Designing a nanobody against a barstar domain

The site on this barstar (barnase inhibitor) domain-containing protein posed a mixed chemical problem. A strand offered backbone hydrogen bonds, while the helix beside it set acidic side chains and an arginine among hydrophobic ones. A binder had to cover the nonpolar surface while accommodating both kinds of charge.

Target sequence: MINLAVRDDSGHAVARARAGVQWSAAFARLDPAEFPMLHALVPDGDAMFNGRQVPLLLAELDRLPAACEGDWVAEARELCDVVERGMHLYLWFLGD

Starting nanobody: AVQLQASGGGFVQPGGSLRLSCAASGFTFSTASVGWFRQAPGKEREFVSYIRSSDGSTYYADSVKGRFTISRDNSKNTVYLQMNSLRAEDTATYYCAKRLVEIILFSDKYFKYWGQGTQVTVSS

Folding the sequences together gives this model.
Amino acid sequence: MINLAVRDDSGHAVARARAGVQWSAAFARLDPAEFPMLHALVPDGDAMFNGRQVPLLLAELDRLPAACEGDWVAEARELCDVVERGMHLYLWFLGD
Amino acid sequence: AVQLQASGGGFVQPGGSLRLSCAASGFTFSTASVGWFRQAPGKEREFVSYIRSSDGSTYYADSVKGRFTISRDNSKNTVYLQMNSLRAEDTATYYCAKRLVEIILFSDKYFKYWGQGTQVTVSS
Repeated sequence: MINLAVRDDSGHAVARARAGVQWSAAFARLDPAEFPMLHALVPDGDAMFNGRQVPLLLAELDRLPAACEGDWVAEARELCDVVERGMHLYLWFLGD
Repeated sequence: AVQLQASGGGFVQPGGSLRLSCAASGFTFSTASVGWFRQAPGKEREFVSYIRSSDGSTYYADSVKGRFTISRDNSKNTVYLQMNSLRAEDTATYYCAKRLVEIILFSDKYFKYWGQGTQVTVSS
């Protein structure tokens, strides 16, 4: 499972989601041209996105195939909004 | 649309008690994290209390700890703030606010949905 949190520059959590990404092969089949950020997620690694990347990530979430959907998507949008409201905040996808 | 309705304010003497209610509609209440904030005239809005959605853990500002108790009733989609041993410095407009995700740092800028406030006045 890949967990989602917003962290500040010092790594302190500001907010987090309850639902995580249930990794599947469907994520690996995402087209990198359409999903440059979500295609790069791995189940055993971390990915971090800053406030300038958040609008692009939201667009990827809007076109996400059903096979990749889950309860996490609504919370991911909420965490993106937290990043946009703050300064020096980062959205983290935290693998196992 | 998400709606929060704060109620239960009023006039009370020092040492008295009030119970505020925050009723929610338009979203799944059991997943919502809800906080109470207050704003006295001429001051910035400040954190009062928060109840975490995932496990029901409660948090309080130091100024109210031991006197205020936050709780929730998922069957009524309502969060309560029981305020005991009220003092003049507790006089403020009290607001409830919510976020779908868990908030770990209790700044008002991280809460998205806000109810209309309810006035609490503590005076002799």

All structures and outcomes here are a model's predictions, plausible but not verified by experiment. Residues are numbered sequentially along each chain, without an antibody numbering scheme. The starting nanobody met the site mainly through CDR3, with a small contribution from CDR2. Each step mutated the running best nanobody and ranked the variant against it, and mutations were carried forward only if binding was predicted to improve.

Step 1. S54I replaced a CDR2 serine that rested against target R18. The variant was predicted to bind worse and had no reliable pose. A larger, nonpolar side chain may have been a poor neighbor for the charged arginine.

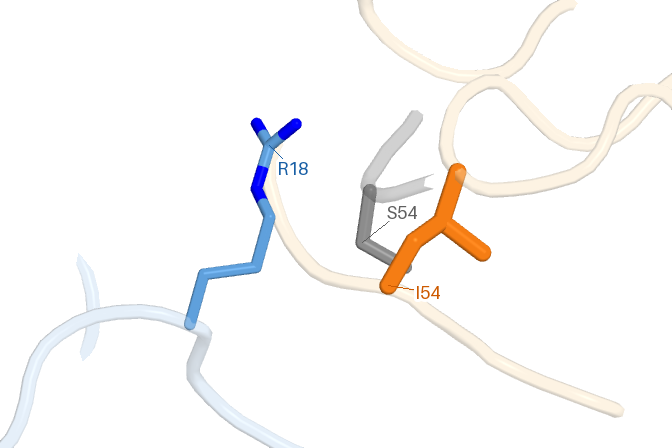
S54I beside target R18, with the old side chain gray, the new one orange and the target's residues blue. Dashes in these pictures mark polar contacts in a single prediction; only those that persist from model to model count as bonds in the text.

Step 2. S53R changed a CDR2 serine that grazed target R18, and L100V shortened a CDR3 leucine lying on target A74, E75 and E78. Predicted binding was far worse, with no dependable placement. Repulsion between arginines or reduced coverage of the helix could have been responsible.

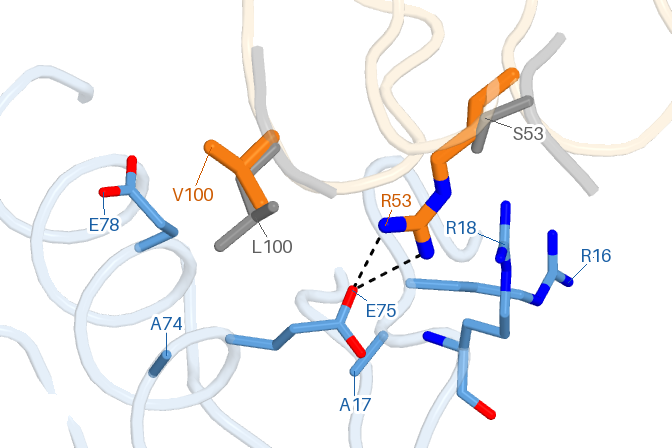
S53R and L100V, with target R18, A74, E75 and E78.

Step 3. S54T added a methyl group beside target R18, while K112V replaced a CDR3 lysine that formed a salt bridge with target E78. The pair was predicted to bind far worse. Its contacts were uncertain, but valine could not keep the salt bridge, and threonine may have crowded the arginine.

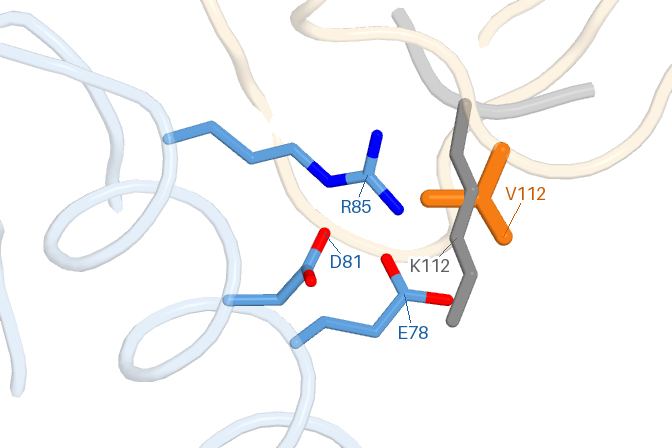
K112V near target E78, D81 and R85.

Step 4. R99H replaced a CDR3 arginine that paired with target E78 and D81 but lay near the like charge of target R85. Y113G removed a ring that brushed target E78. The model predicted far worse binding and no clear pose. Histidine may have fitted poorly, or glycine may have loosened the base of the loop.

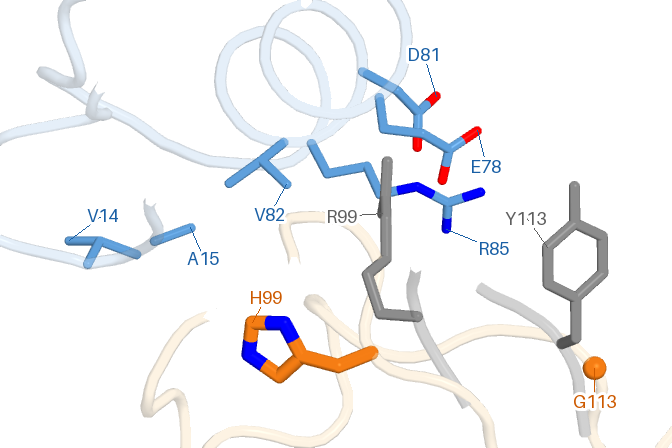
R99H and Y113G, with target E78, D81, V82 and R85.

Step 5. E102W altered a CDR3 glutamate that lay against target R16 and R18 and shared a backbone hydrogen bond with the former. This mutant was predicted to bind far worse and could not be placed reliably. A bulky, neutral ring probably suited the arginines less than a carboxylate did.

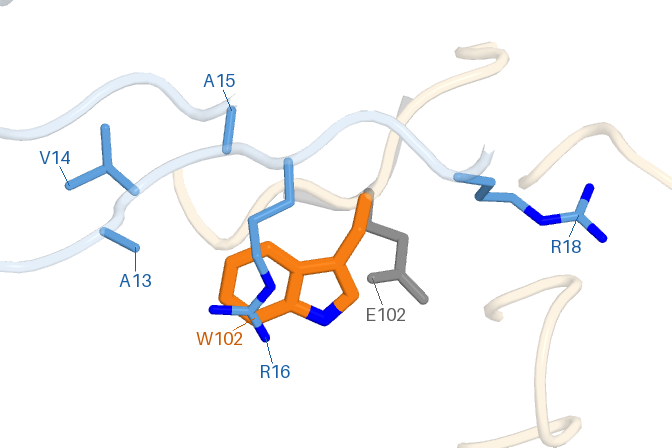
E102W beside target V14, A15, R16 and R18.

Step 6. S54D put an acid where serine had touched target R18, and E102Y removed the acid next to target R16 and R18. Binding was predicted to be worse, and the pose was unresolved. The added charge may not have compensated for the lost one, though the two effects could not be separated.

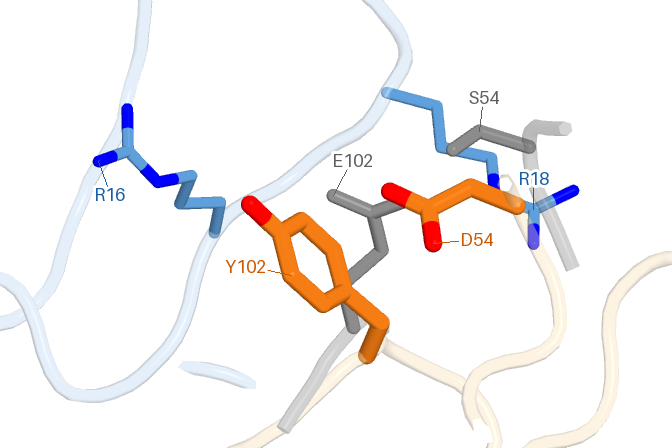
S54D and E102Y, with target R16 and R18.

Step 7. R99Y replaced the arginine paired with target E78 and D81, and Y110D replaced a CDR3 tyrosine covering target V14, V82 and L89. The result was predicted to bind worse, without a trustworthy pose. Aspartate was plausibly a poor match for that hydrophobic patch, although either mutation could have contributed.

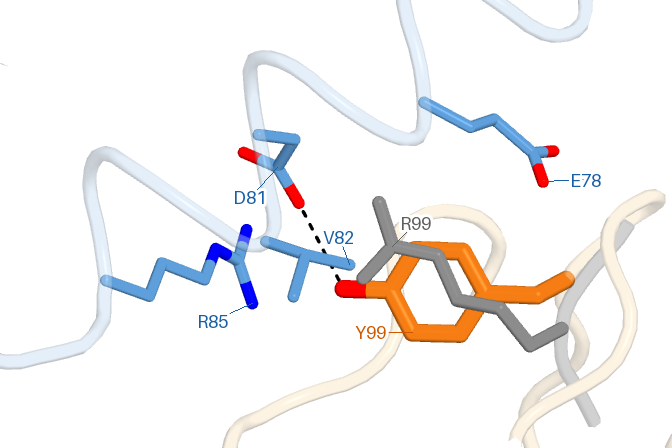
R99Y near target E78, D81, V82 and R85.

Step 8. I103P and Y113R changed two CDR3 residues with only glancing contacts, the first with target V14 and A15, the second with target E78. Far worse binding was predicted, and no settled pose emerged. Such light contacts did not explain the loss, but proline may have distorted the loop where it paired with the target strand.

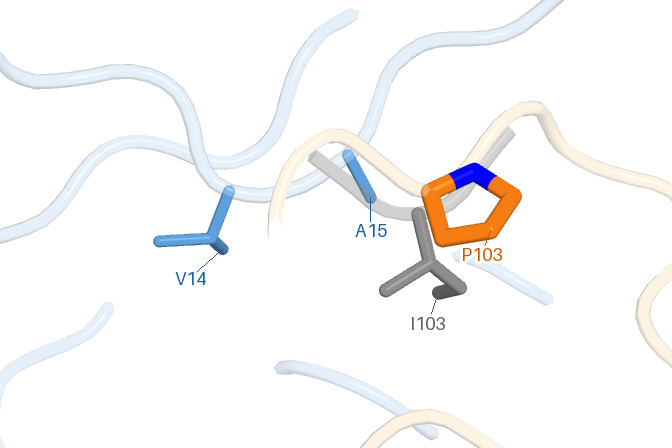
I103P beside target V14 and A15.

Step 9. S54R and I103K put positive charges where serine had met target R18 and isoleucine had skimmed target V14 and A15. This variant was predicted to bind far worse. Its geometry was uncertain, but repulsion from target R16 and R18 was a possible cause.

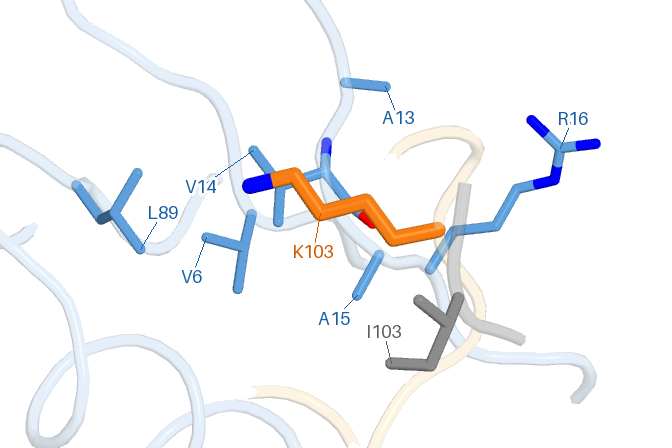
I103K with target V14, A15, R16 and L89.

Step 10. V101L enlarged a CDR3 valine nestled against target E75, E78 and L79. L105V shortened a leucine that touched target V14 and hydrogen bonded to it backbone to backbone. Together they were predicted to bind far worse, with no clear pose. Both were conservative swaps, suggesting that shape mattered at one or both positions.

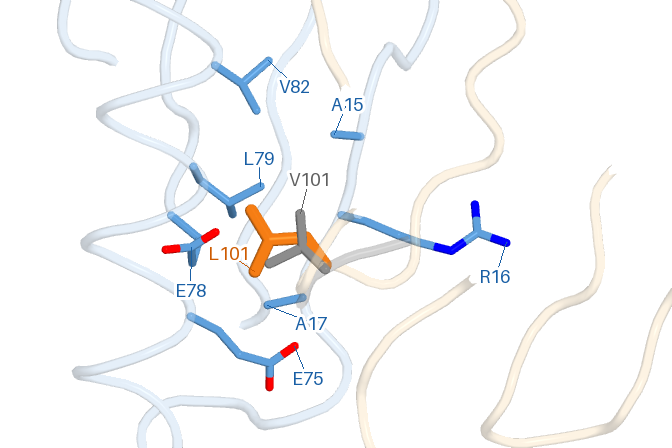
V101L among target A15, E75, E78, L79 and V82.

Step 11. R99V put a small hydrophobic residue in place of the arginine that bridged to target E78 and D81, close to target R85. It was predicted to bind better and became the running best. Valine only grazed target E78, but contacts shifted around it. Binder K112 moved its salt bridge from target E78 to D81, binder T31 and L100 gained backbone hydrogen bonds to target R18 and E78 respectively, and binder V101 stopped packing against target E78. This rearrangement, with relief of repulsion from target R85, probably outweighed the lost salt bridges.

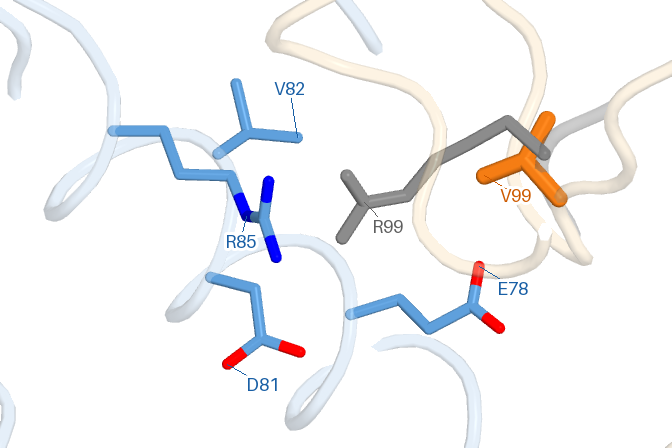
R99V with target E78, D81, V82 and R85.

Step 12. I103Y, made on the design carrying R99V, enlarged the isoleucine that brushed target V14 and A15. Predicted binding was worse. Yet tyrosine lay against target A15, E78 and V82 and hydrogen bonded to the glutamate, while binder V101 gained packing too. The added contacts did not explain the outcome.

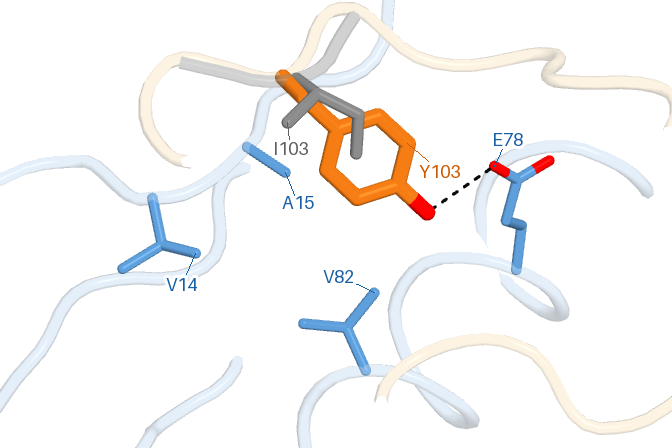
I103Y with target V14, A15, E78 and V82.

Step 13. E102T replaced the glutamate beside target R16 and R18, which in the running best also formed a salt bridge with target R16. The variant was predicted to bind far worse and lacked a dependable pose. Since small and large neutral replacements had both fared badly, glutamate's charge probably mattered.

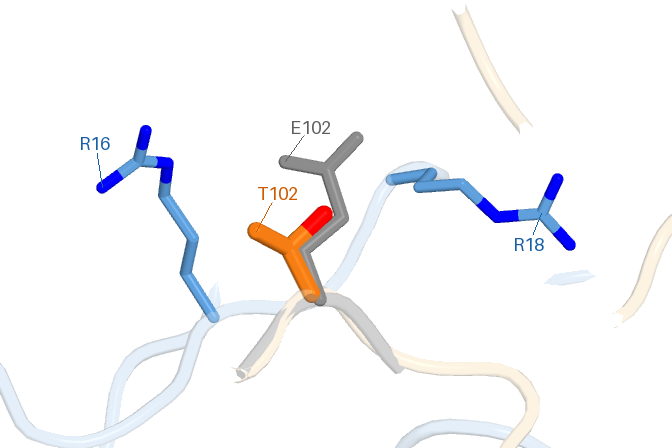
E102T beside target R16 and R18.

Step 14. K109D reversed the charge of a CDR3 lysine in faint contact with target R85 and G86. The model predicted worse binding. The new residue made a backbone hydrogen bond to target R85 and its charge looked complementary, so the contacts offered no clear reason.

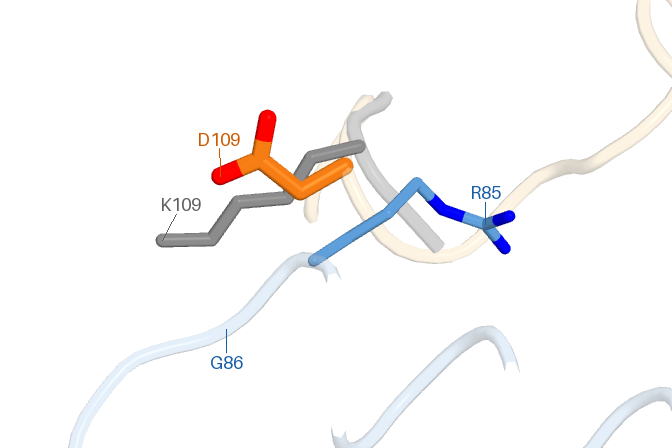
K109D near target R85 and G86.

Step 15. L100V trimmed the leucine on target A74 and E78, and I103G removed the side chain near target V14 and A15. Binding was predicted to be far worse, with no reliable placement. Valine may have reached the helix poorly, or glycine may have made the loop too flexible. As in step 2, the effect of L100V was not isolated.

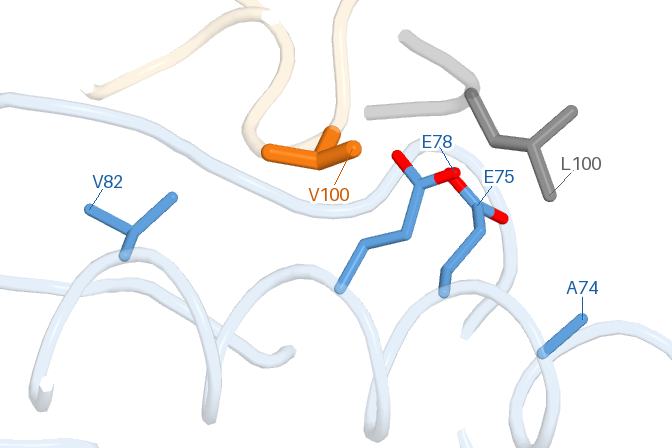
L100V with target A74, E75, E78 and V82.

Step 16. Y110L exchanged the ring covering target V14, V82 and L89 for a shorter hydrophobic side chain. It was predicted to bind worse. That packing disappeared, although binder K109 and L110 gained backbone hydrogen bonds to target R85. Leucine apparently lacked the reach or flat shape to cover the patch.

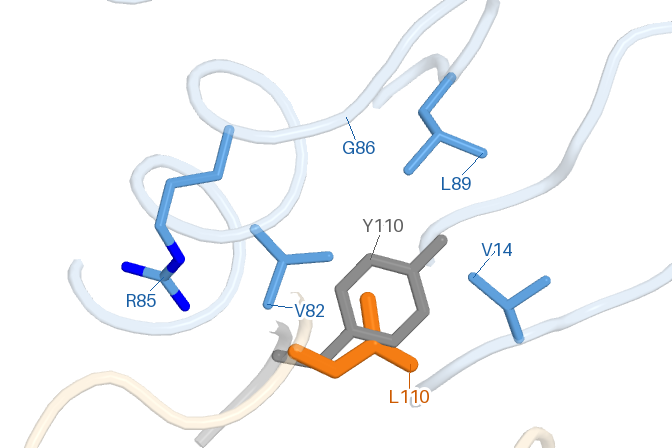
Y110L with target V14, V82, R85 and L89.

Step 17. Y113N replaced the tyrosine that lightly touched target E78. The prediction was for worse binding. Asparagine made no lasting contact, and binder L100 lost its packing against target A74, despite some gains elsewhere. The tyrosine may have helped indirectly by supporting CDR3.

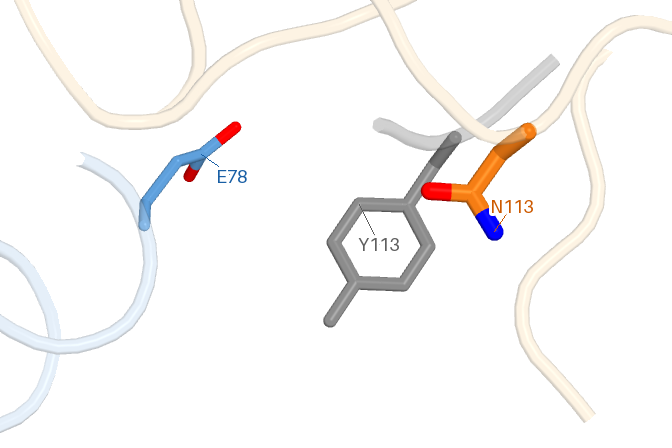
Y113N near target E78.

Step 18. Y110R put a long, charged side chain in place of the ring on target V14, V82 and L89. This variant was predicted to bind worse. Arginine retained only the contact with target V14, probably because its charged tip was ill suited to a nonpolar surface.

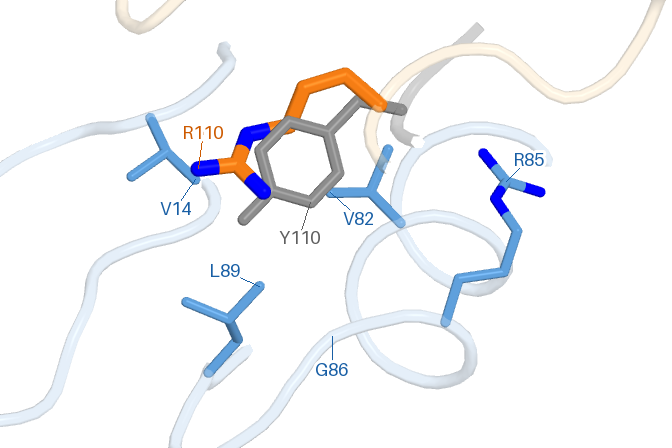
Y110R with target V14, V82, R85 and L89.

Step 19. L105K changed the leucine that touched target V14 and paired with its backbone, while Y110F removed the hydroxyl from the ring on target V14, V82 and L89. The pair was predicted to bind better and became the running best. Both residues kept their predecessors' contacts, which left the gain unexplained. Phenylalanine may have been easier to bury, or lysine more comfortable at a partly exposed position, but neither was tested alone.

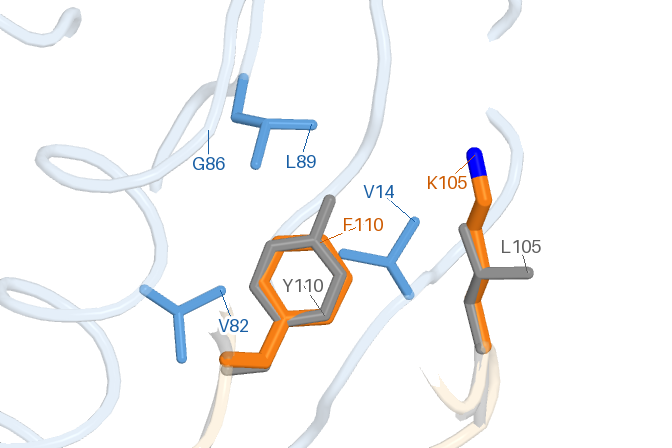
L105K and Y110F, with target V14, V82, G86 and L89.

The best design in the series carried R99V, L105K and Y110F. It was predicted to bind far better than the start, and its modelled interface was moderately confident.

Final nanobody: AVQLQASGGGFVQPGGSLRLSCAASGFTFSTASVGWFRQAPGKEREFVSYIRSSDGSTYYADSVKGRFTISRDNSKNTVYLQMNSLRAEDTATYYCAKVLVEIIKFSDKFFKYWGQGTQVTVSS

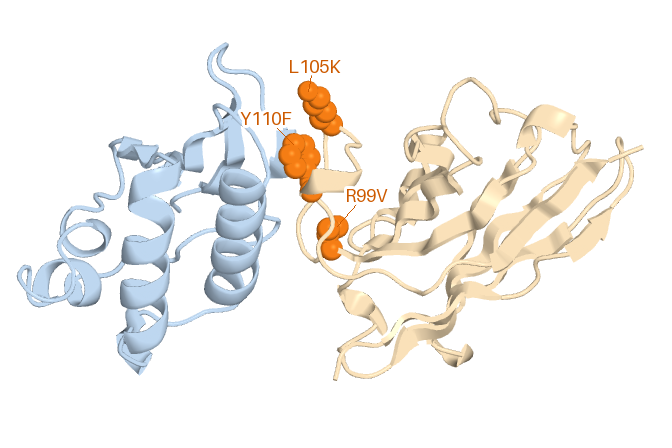
The final complex, with the target pale blue, the binder pale orange and the side chains that differ from the start as orange spheres.

The predictions favored a CDR3 spanning both strand and helix. Along the strand, binder E102, I104 and K105 made backbone hydrogen bonds with target R16 and V14, and an acid at binder position 102 complemented the arginine. On the helix, hydrophobic binder L100 and V101 together covered target A74, E75, E78 and L79. A small, neutral valine was preferred to arginine at binder position 99, leaving binder K112 to pair with target D81. Binder position 110 did best with an aromatic ring over target V14, V82 and L89, while small, polar binder T31, S53 and S54 surrounded target R18.

The predictions disfavored removing the binder's acid at 102, losing its rings at 110 or 113, placing isoleucine at 54 or reversing the charge at 109. Every variant that altered binder L100, V101 or I103, or added positive charge near target R18, also fared worse, though most of that evidence came from paired mutations. Extra contacts alone were a poor guide: predicted binding was best when backbone pairing and hydrophobic coverage were preserved and the binder's charges suited their whole neighborhood.